# Side-chain substitutions in a minibinder against NapD

The target is the chaperone NapD from Rhodospirillales.

Target sequence: MGPEDIGELHIASLLVQRDPGQAGMVRDGLAGVPGAELQIEEGAKAIVTVEGASAGDIAEALTRIQLLPGVMSAVMVFHHQEAGEPDGGAERGVP

Starting binder sequence: SSKSEEELFEELLEEIRKILPKDPELFKLFEKVVPIVFKKYKSGASIEKIEKIAKTLVRVVFKLNGEDEEDEELINRVFSLFERFLEELQ

Modelled complex:
């Protein structure tokens, strides 16, 4: 990921559900997911942000998080933006 | 020294409190969100990245508090507060 980035900047929030007794294990697993950062923990829920260079990076992170030991479920809250079109690989002029 | 980053942080929280409904649990969530955004600023992230982080956190906070589409007006007002205060930090 470049400093000025020729690619795209993607950031998403995930709502993660996990047993509170597994919070430490999930936290350790999240540290191994590139671009993921645990932001808020509240009971059985946690808010995690994920950043990446493409929508594909976000999707991979979500899948990895869903598969982490201790995670019961993870769903994405994704902010849709026009500048966030898939991979910027679209040729100009696609609305 | 005067108008420190901490003072701007406190002002942002106060402005948010003024426009939120009287909901202490919602405000508690913003007491967590604002420091996260400020930490990203202090780490040198671009304003664009900080704004994206703030917006996605604001939206999920409203969803977590049980608010969905009916709070779009409020969400946009909170977005505007973050934009204003980020401009003041520059």

Every structure and every effect on binding described here is a computational prediction, not a measurement.

1. What does K40->E + K49->Y + R59->D do to the starting design, our first incumbent? Predicted binding becomes far worse. Binder K40 in helix 2 and K49 in helix 3 originally form salt bridges with target E37 and E51, respectively, while binder R59 has no steady partner. The variant cannot be placed reliably on the target. Removing positive charges near acidic residues and adding negative ones is a plausible cause, though no single substitution can be blamed.

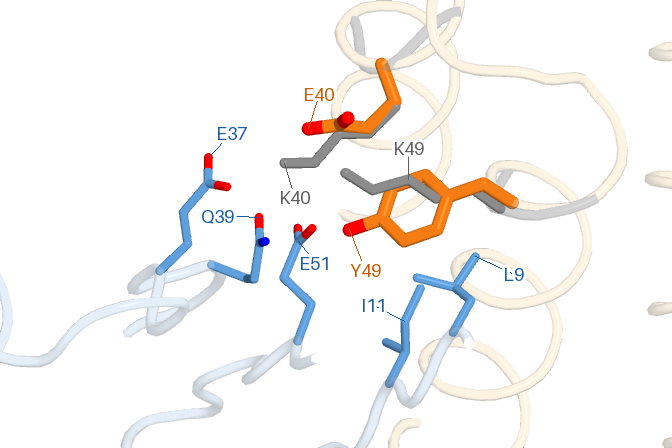
Binder K49->Y and K40->E are overlaid on the incumbent's pose near target L9, E37 and E51, with old side chains gray, new ones orange and target residues blue. Here and below, any dashes link polar atoms that lie close in one sampled model; some don't hold up in repeat predictions, and the text doesn't count them.

2. How does K52->N + L64->T fare? This variant is predicted to bind worse. In the incumbent's helix 3, K52 lies against target L9 and I11 and hydrogen-bonds to the L9 backbone, while binder L64 rests on target K45. Both replacements are shorter and polar, so some nonpolar packing may be lost, but the modelled pose is too uncertain to confirm it.

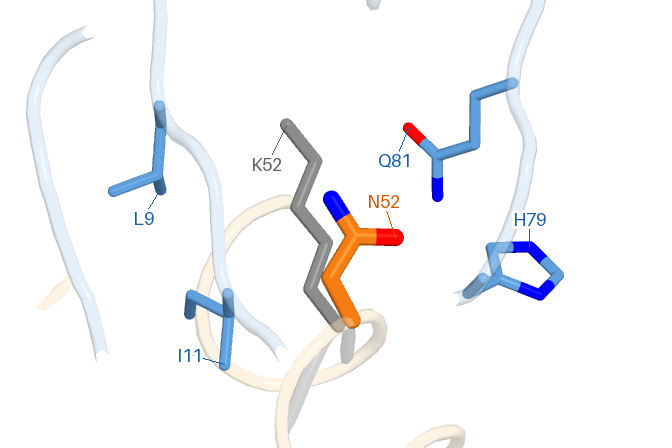
Binder K52->N is overlaid on the incumbent's pose beside target L9, I11, H79 and Q81.

3. What if two lysines turn hydrophobic, in K32->L + K52->F? Binding is expected to be worse, and no dependable pose emerges. Binder K32, in helix 2, originally touches target I40, and binder K52 touches target L9 and I11. Those partners are nonpolar, but lysine already offers them a flexible hydrocarbon stem, which a branched or aromatic side chain may not replace well.

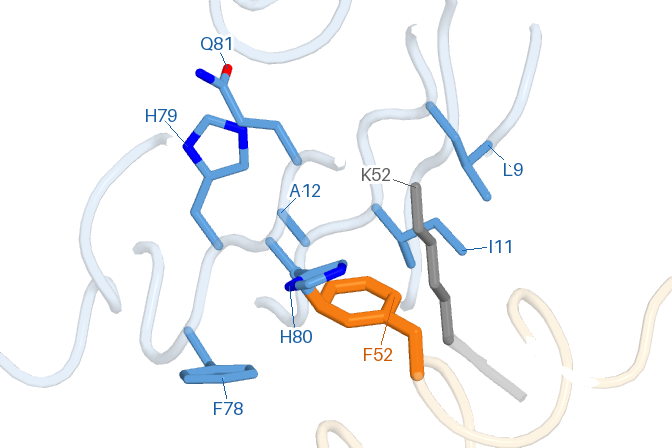
Binder K52->F is shown with target L9, I11, F78 and H80.

4. What comes of adding aromatic rings with V33->Y + I36->Y + L64->W? The prediction is for worse binding. In the incumbent, V33 only grazes target I40, I36 sits against target Q39 and I40, and L64 meets target K45. The larger rings may crowd helices 2 and 3 off the target's strands, although the variant has no trustworthy pose in which to check this.

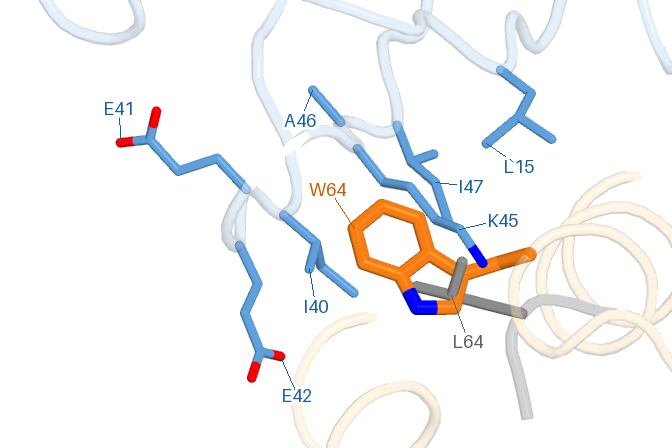
Binder L64->W is shown among target L15, I40, E42, K45 and I47.

5. What happens with V60->A alone? Predicted binding is far better, and this variant becomes the incumbent. Binder V60, in helix 3, contacts target S13, I47 and V77, whereas alanine keeps only I47. Elsewhere, however, binder K32 gains a hydrogen bond to the backbone of target E41, and binder L64 reaches target E42 and I47. The likely reading is that valine props the helix away from the sheet, while alanine, which also favors helices, lets the neighbors settle in. A residue can thus touch less of the target and still serve the interface better.

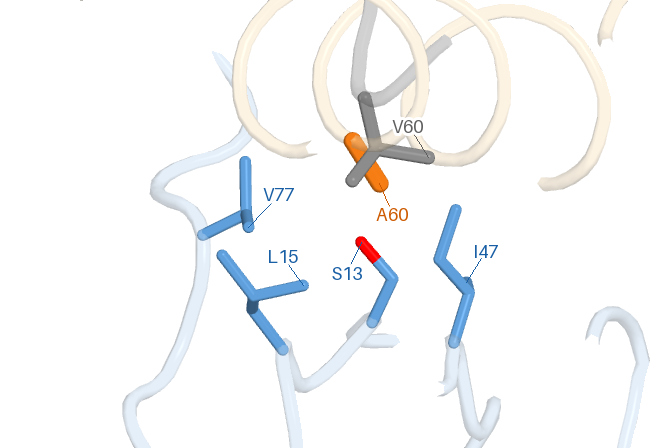
Binder V60->A is shown facing target S13, L15, I47 and V77.

6. Does moving a methyl branch, with L57->I, matter? Predicted binding is about the same, so the incumbent keeps its leucine. Either side chain reaches from helix 3 to target Q39 and T49. Nearby, binder K52 gains contact with target H80 and a salt bridge to target E82, binder T56 moves its packing from target S13 to I11, and binder K49 loses target I11. The position appears to accept either isomer, and an added salt bridge does not guarantee a gain.

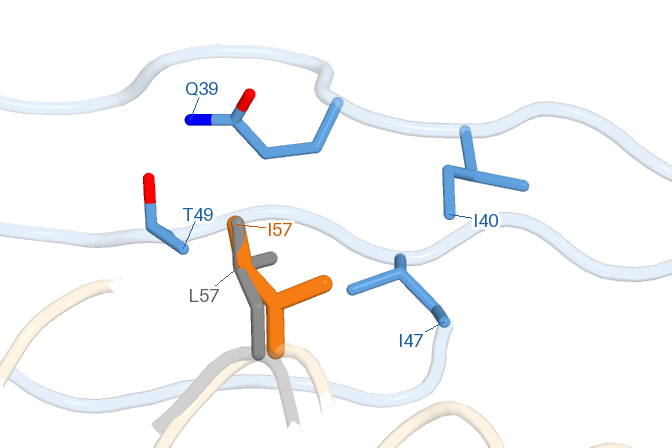
Binder L57->I is shown beside target Q39, I40, I47 and T49.

7. What is the effect of V61->F? The variant is predicted to bind far worse. Binder V61, in helix 3, just brushes target I40 and I47, and phenylalanine manages only a glancing touch on I47. The binder shifts: despite new contacts with target F78 and H80, its L64 loses target E42 and its E48 comes close to the like-charged target E82. The ring probably finds no pocket and displaces the binder instead.

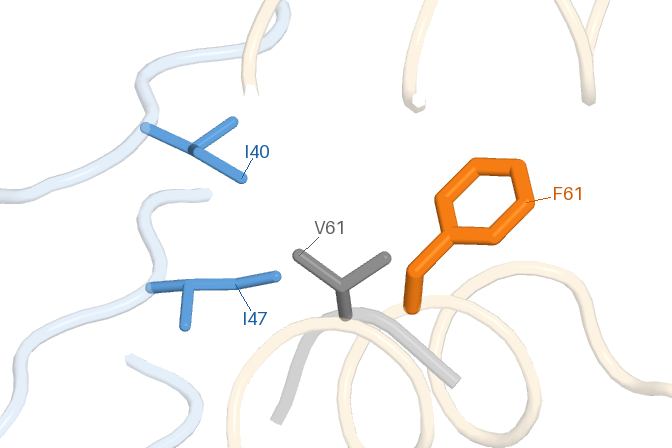
Binder V61->F is shown with target I40 and I47.

8. Where does L29->F + K55->W + T56->D lead? It leads to far worse predicted binding, with no reliable pose. In the incumbent, L29 of helix 2 touches target E42, and K55 of helix 3 touches target H79. Binder T56 sits on target S13, hydrogen-bonding to both its side chain and its backbone. Burying a charged aspartate against that strand could be costly, but the bulky aromatics may also contribute.

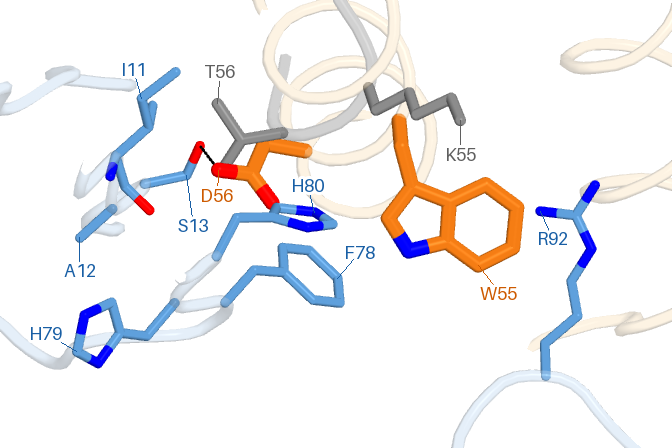
Binder T56->D and K55->W are shown near target I11, S13, F78 and H79.

9. How about L57->F + F79->Q? Modelled binding is far worse. Binder position 57 keeps target Q39 but trades target T49 for I40 and I47, and binder K49 loses target I11. Binder position 79, in helix 4, has no lasting target contact in either form. These modest changes do not explain so large a drop. The new ring may fit poorly, or losing F79 may weaken the binder's own fold.

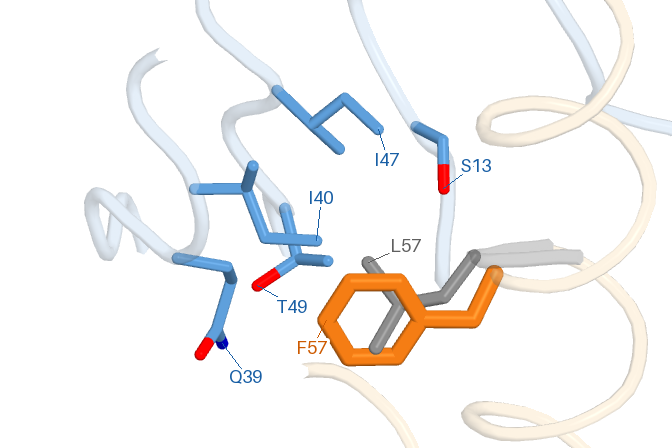
Binder L57->F is shown among target Q39, I40, I47 and T49.

10. What should we expect from K49->R + A60->G + L64->P? This combination is predicted to bind far worse. Along the incumbent's helix 3, K49 lies on target L9 and I11 and pairs with target E51, A60 meets target I47, and L64 contacts target L15, E42, K45 and I47. The variant's placement is uncertain. Glycine and proline both tend to destabilize helices, so damage to helix 3 is a reasonable inference, while arginine's effect cannot be separated out.

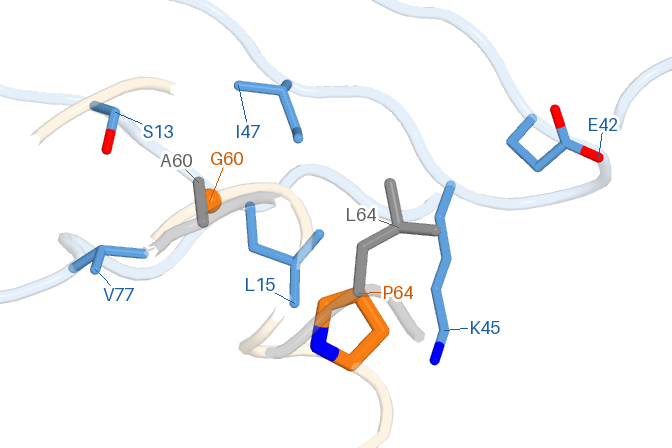
Binder L64->P and A60->G are overlaid on the incumbent's pose near target L15, E42, K45 and I47.

11. And what of I53->P by itself? Far worse binding is predicted. Proline still touches target I11, as isoleucine does, but binder K49, a turn earlier in helix 3, loses its packing on target L9 and I11 and its salt bridge to target E51. New contacts with target F78 and H80 do not compensate. Proline cannot donate a backbone hydrogen bond, and probably distorts this end of the helix.

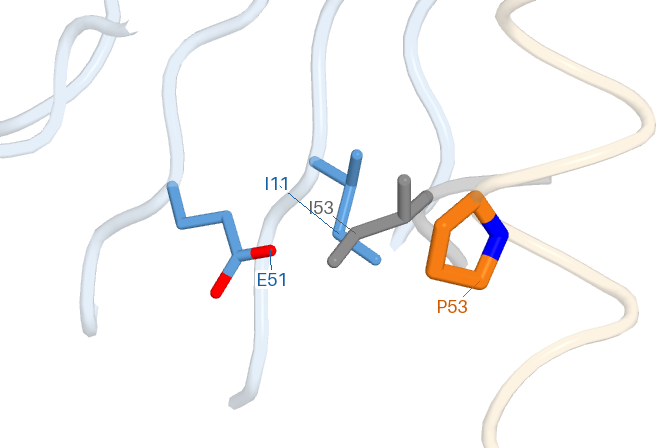
Binder I53->P is shown with target I11 and E51.

12. What follows from I53->L + L64->M? The variant is predicted to bind better and becomes the incumbent, retaining A60. Binder L53 preserves the contact with target I11. Binder M64 keeps leucine's partners and its backbone hydrogen bond to target K45, and adds target I40 and A46. The pose shifts, costing binder K40 its salt bridge to target E37 and binder K49 its contact with target I11. Methionine's long, flexible chain seems to follow this surface well, though either substitution could be responsible for the gain.

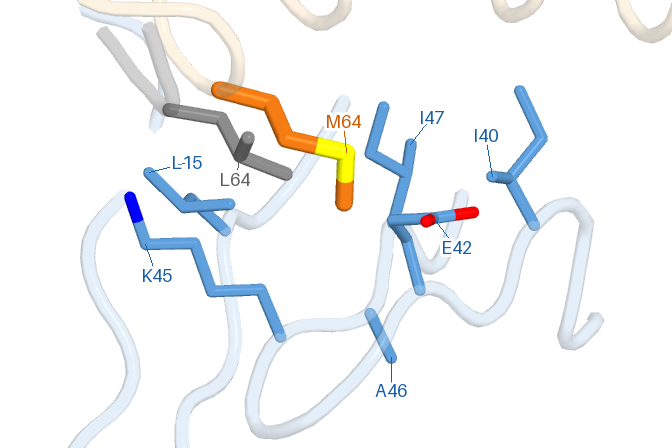
Binder L64->M is shown among target L15, I40, E42, K45, A46 and I47.

13. How does L29->K + M64->I compare? Its predicted binding is worse than the incumbent's. Binder L29 only skims target I40, and the lysine replacing it rests against target E42 without forming a salt bridge. Binder I64 keeps target L15, K45 and I47 but gives up I40, E42, A46 and the hydrogen bond to K45. The salt bridge that binder K40 makes with target E51 in the incumbent also disappears. Isoleucine's shorter reach is a likely contributor.

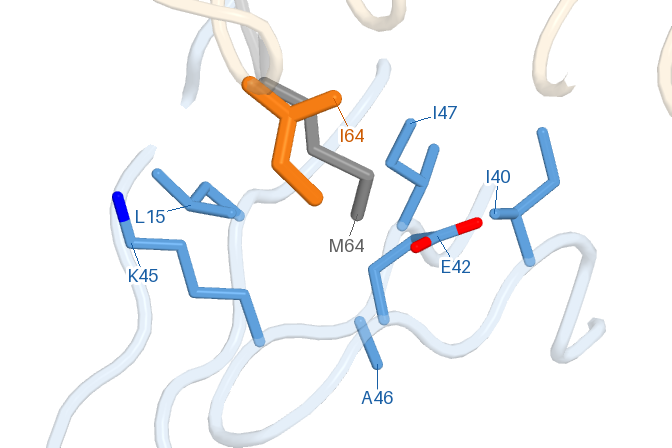
Binder M64->I is shown with target L15, I40, E42, K45, A46 and I47.

14. What does T56->K + D68->M bring? Computed binding is worse, and the pose shifts. Binder K56 still touches target I11, and its backbone still bonds to target S13, but threonine's packing and side-chain hydrogen bonds with S13 are gone. Binder position 68 lies in a loop, with no steady target contact before or after. A long, charged side chain seems ill suited to position 56, although the loop substitution may matter too.

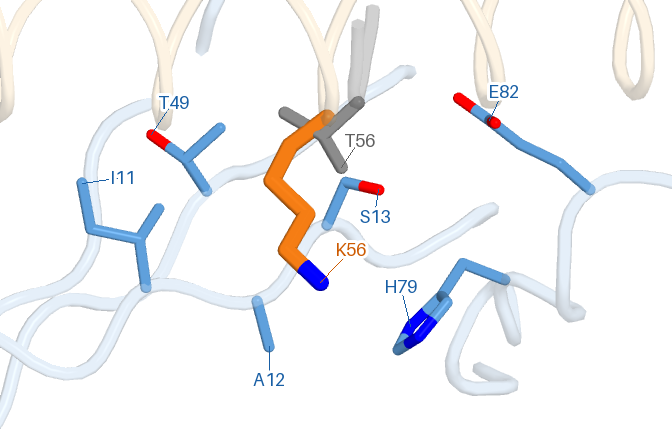
Binder T56->K is shown near target I11, A12 and S13.

15. What difference does L29->I make? The binder is predicted to bind worse. Isoleucine sits against target I40, which leucine hardly reaches. Meanwhile binder M64 loses target I40 and A46, and binder K49 loses target L9. Binder positions 29 and 64 may compete for the same patch, so that a local gain costs more useful packing elsewhere.

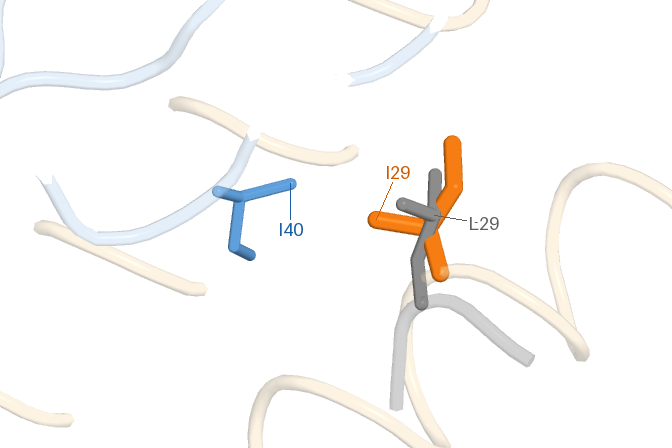
Binder L29->I is shown beside target I40.

16. How does K52->A + T56->V + R59->H turn out? Predicted binding is better, and all three helix 3 substitutions pass into the incumbent. Binder A52 gives up lysine's hydrogen bond to the backbone of target L9 and touches target H80. Binder V56 lacks threonine's hydroxyl, yet keeps its backbone bond to target S13 and covers target I11, A12 and S13. Binder position 59 moves from target H79 to F78, which binder K55 now contacts too. Closer packing may outweigh the lost hydrogen bonds, but the credit cannot be assigned to any one substitution.

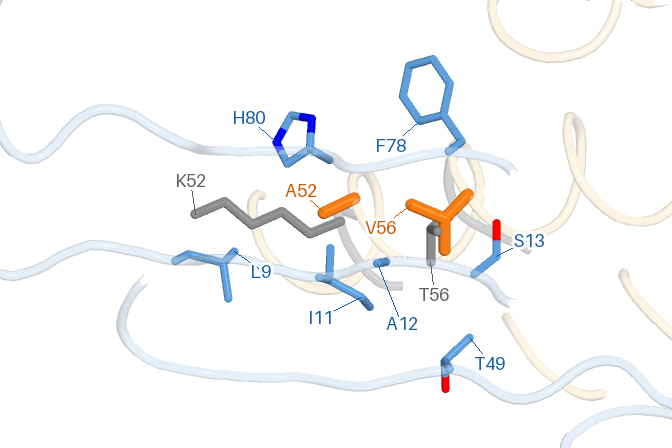
Binder T56->V and K52->A are shown with target L9, I11, A12, S13 and H80.

The best design overall carries K52->A + I53->L + T56->V + R59->H + V60->A + L64->M. It is predicted to bind far better than the starting design, and its interface is modelled with confidence.

Final binder sequence: SSKSEEELFEELLEEIRKILPKDPELFKLFEKVVPIVFKKYKSGASIEKIEALAKVLVHAVFKMNGEDEEDEELINRVFSLFERFLEELQ

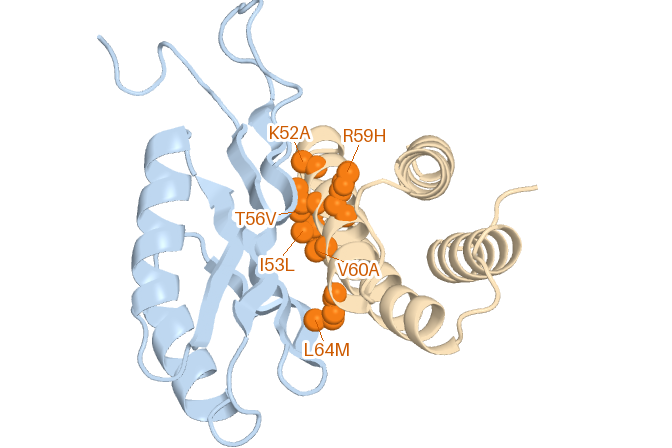
The whole final complex is shown with the target pale blue, the binder pale orange and the side chains that differ from the start as orange spheres.

What, then, does NapD want from a binder? The predictions favor an intact helix 3 lying close against the target's strands. The clearest preference is for alanine at binder position 60, opposite target I47. Around it they favor aliphatic side chains: binder L53 on target I11, binder V56 along target I11 to S13, leucine or isoleucine at binder position 57 by target Q39, and a flexible binder M64 spanning target L15, I40, E42 and K45 to I47. Binder A52 meets target H80, and binder K55 and H59 meet target F78. Support for the new residues at 52, 53, 56, 59 and 64 comes only from combined substitutions.

Around this core, the favored design keeps binder K32 and K49 paired with target E42 and E51, respectively, binder I36 on target Q39 and I40, and binder K63 on target V77. The predictions disfavor proline in helix 3, phenylalanine at binder position 61 and isoleucine at 29. Less directly, they argue against charge at 56, against added acidic residues facing the target's glutamates, and against large aromatic rings on the binding face.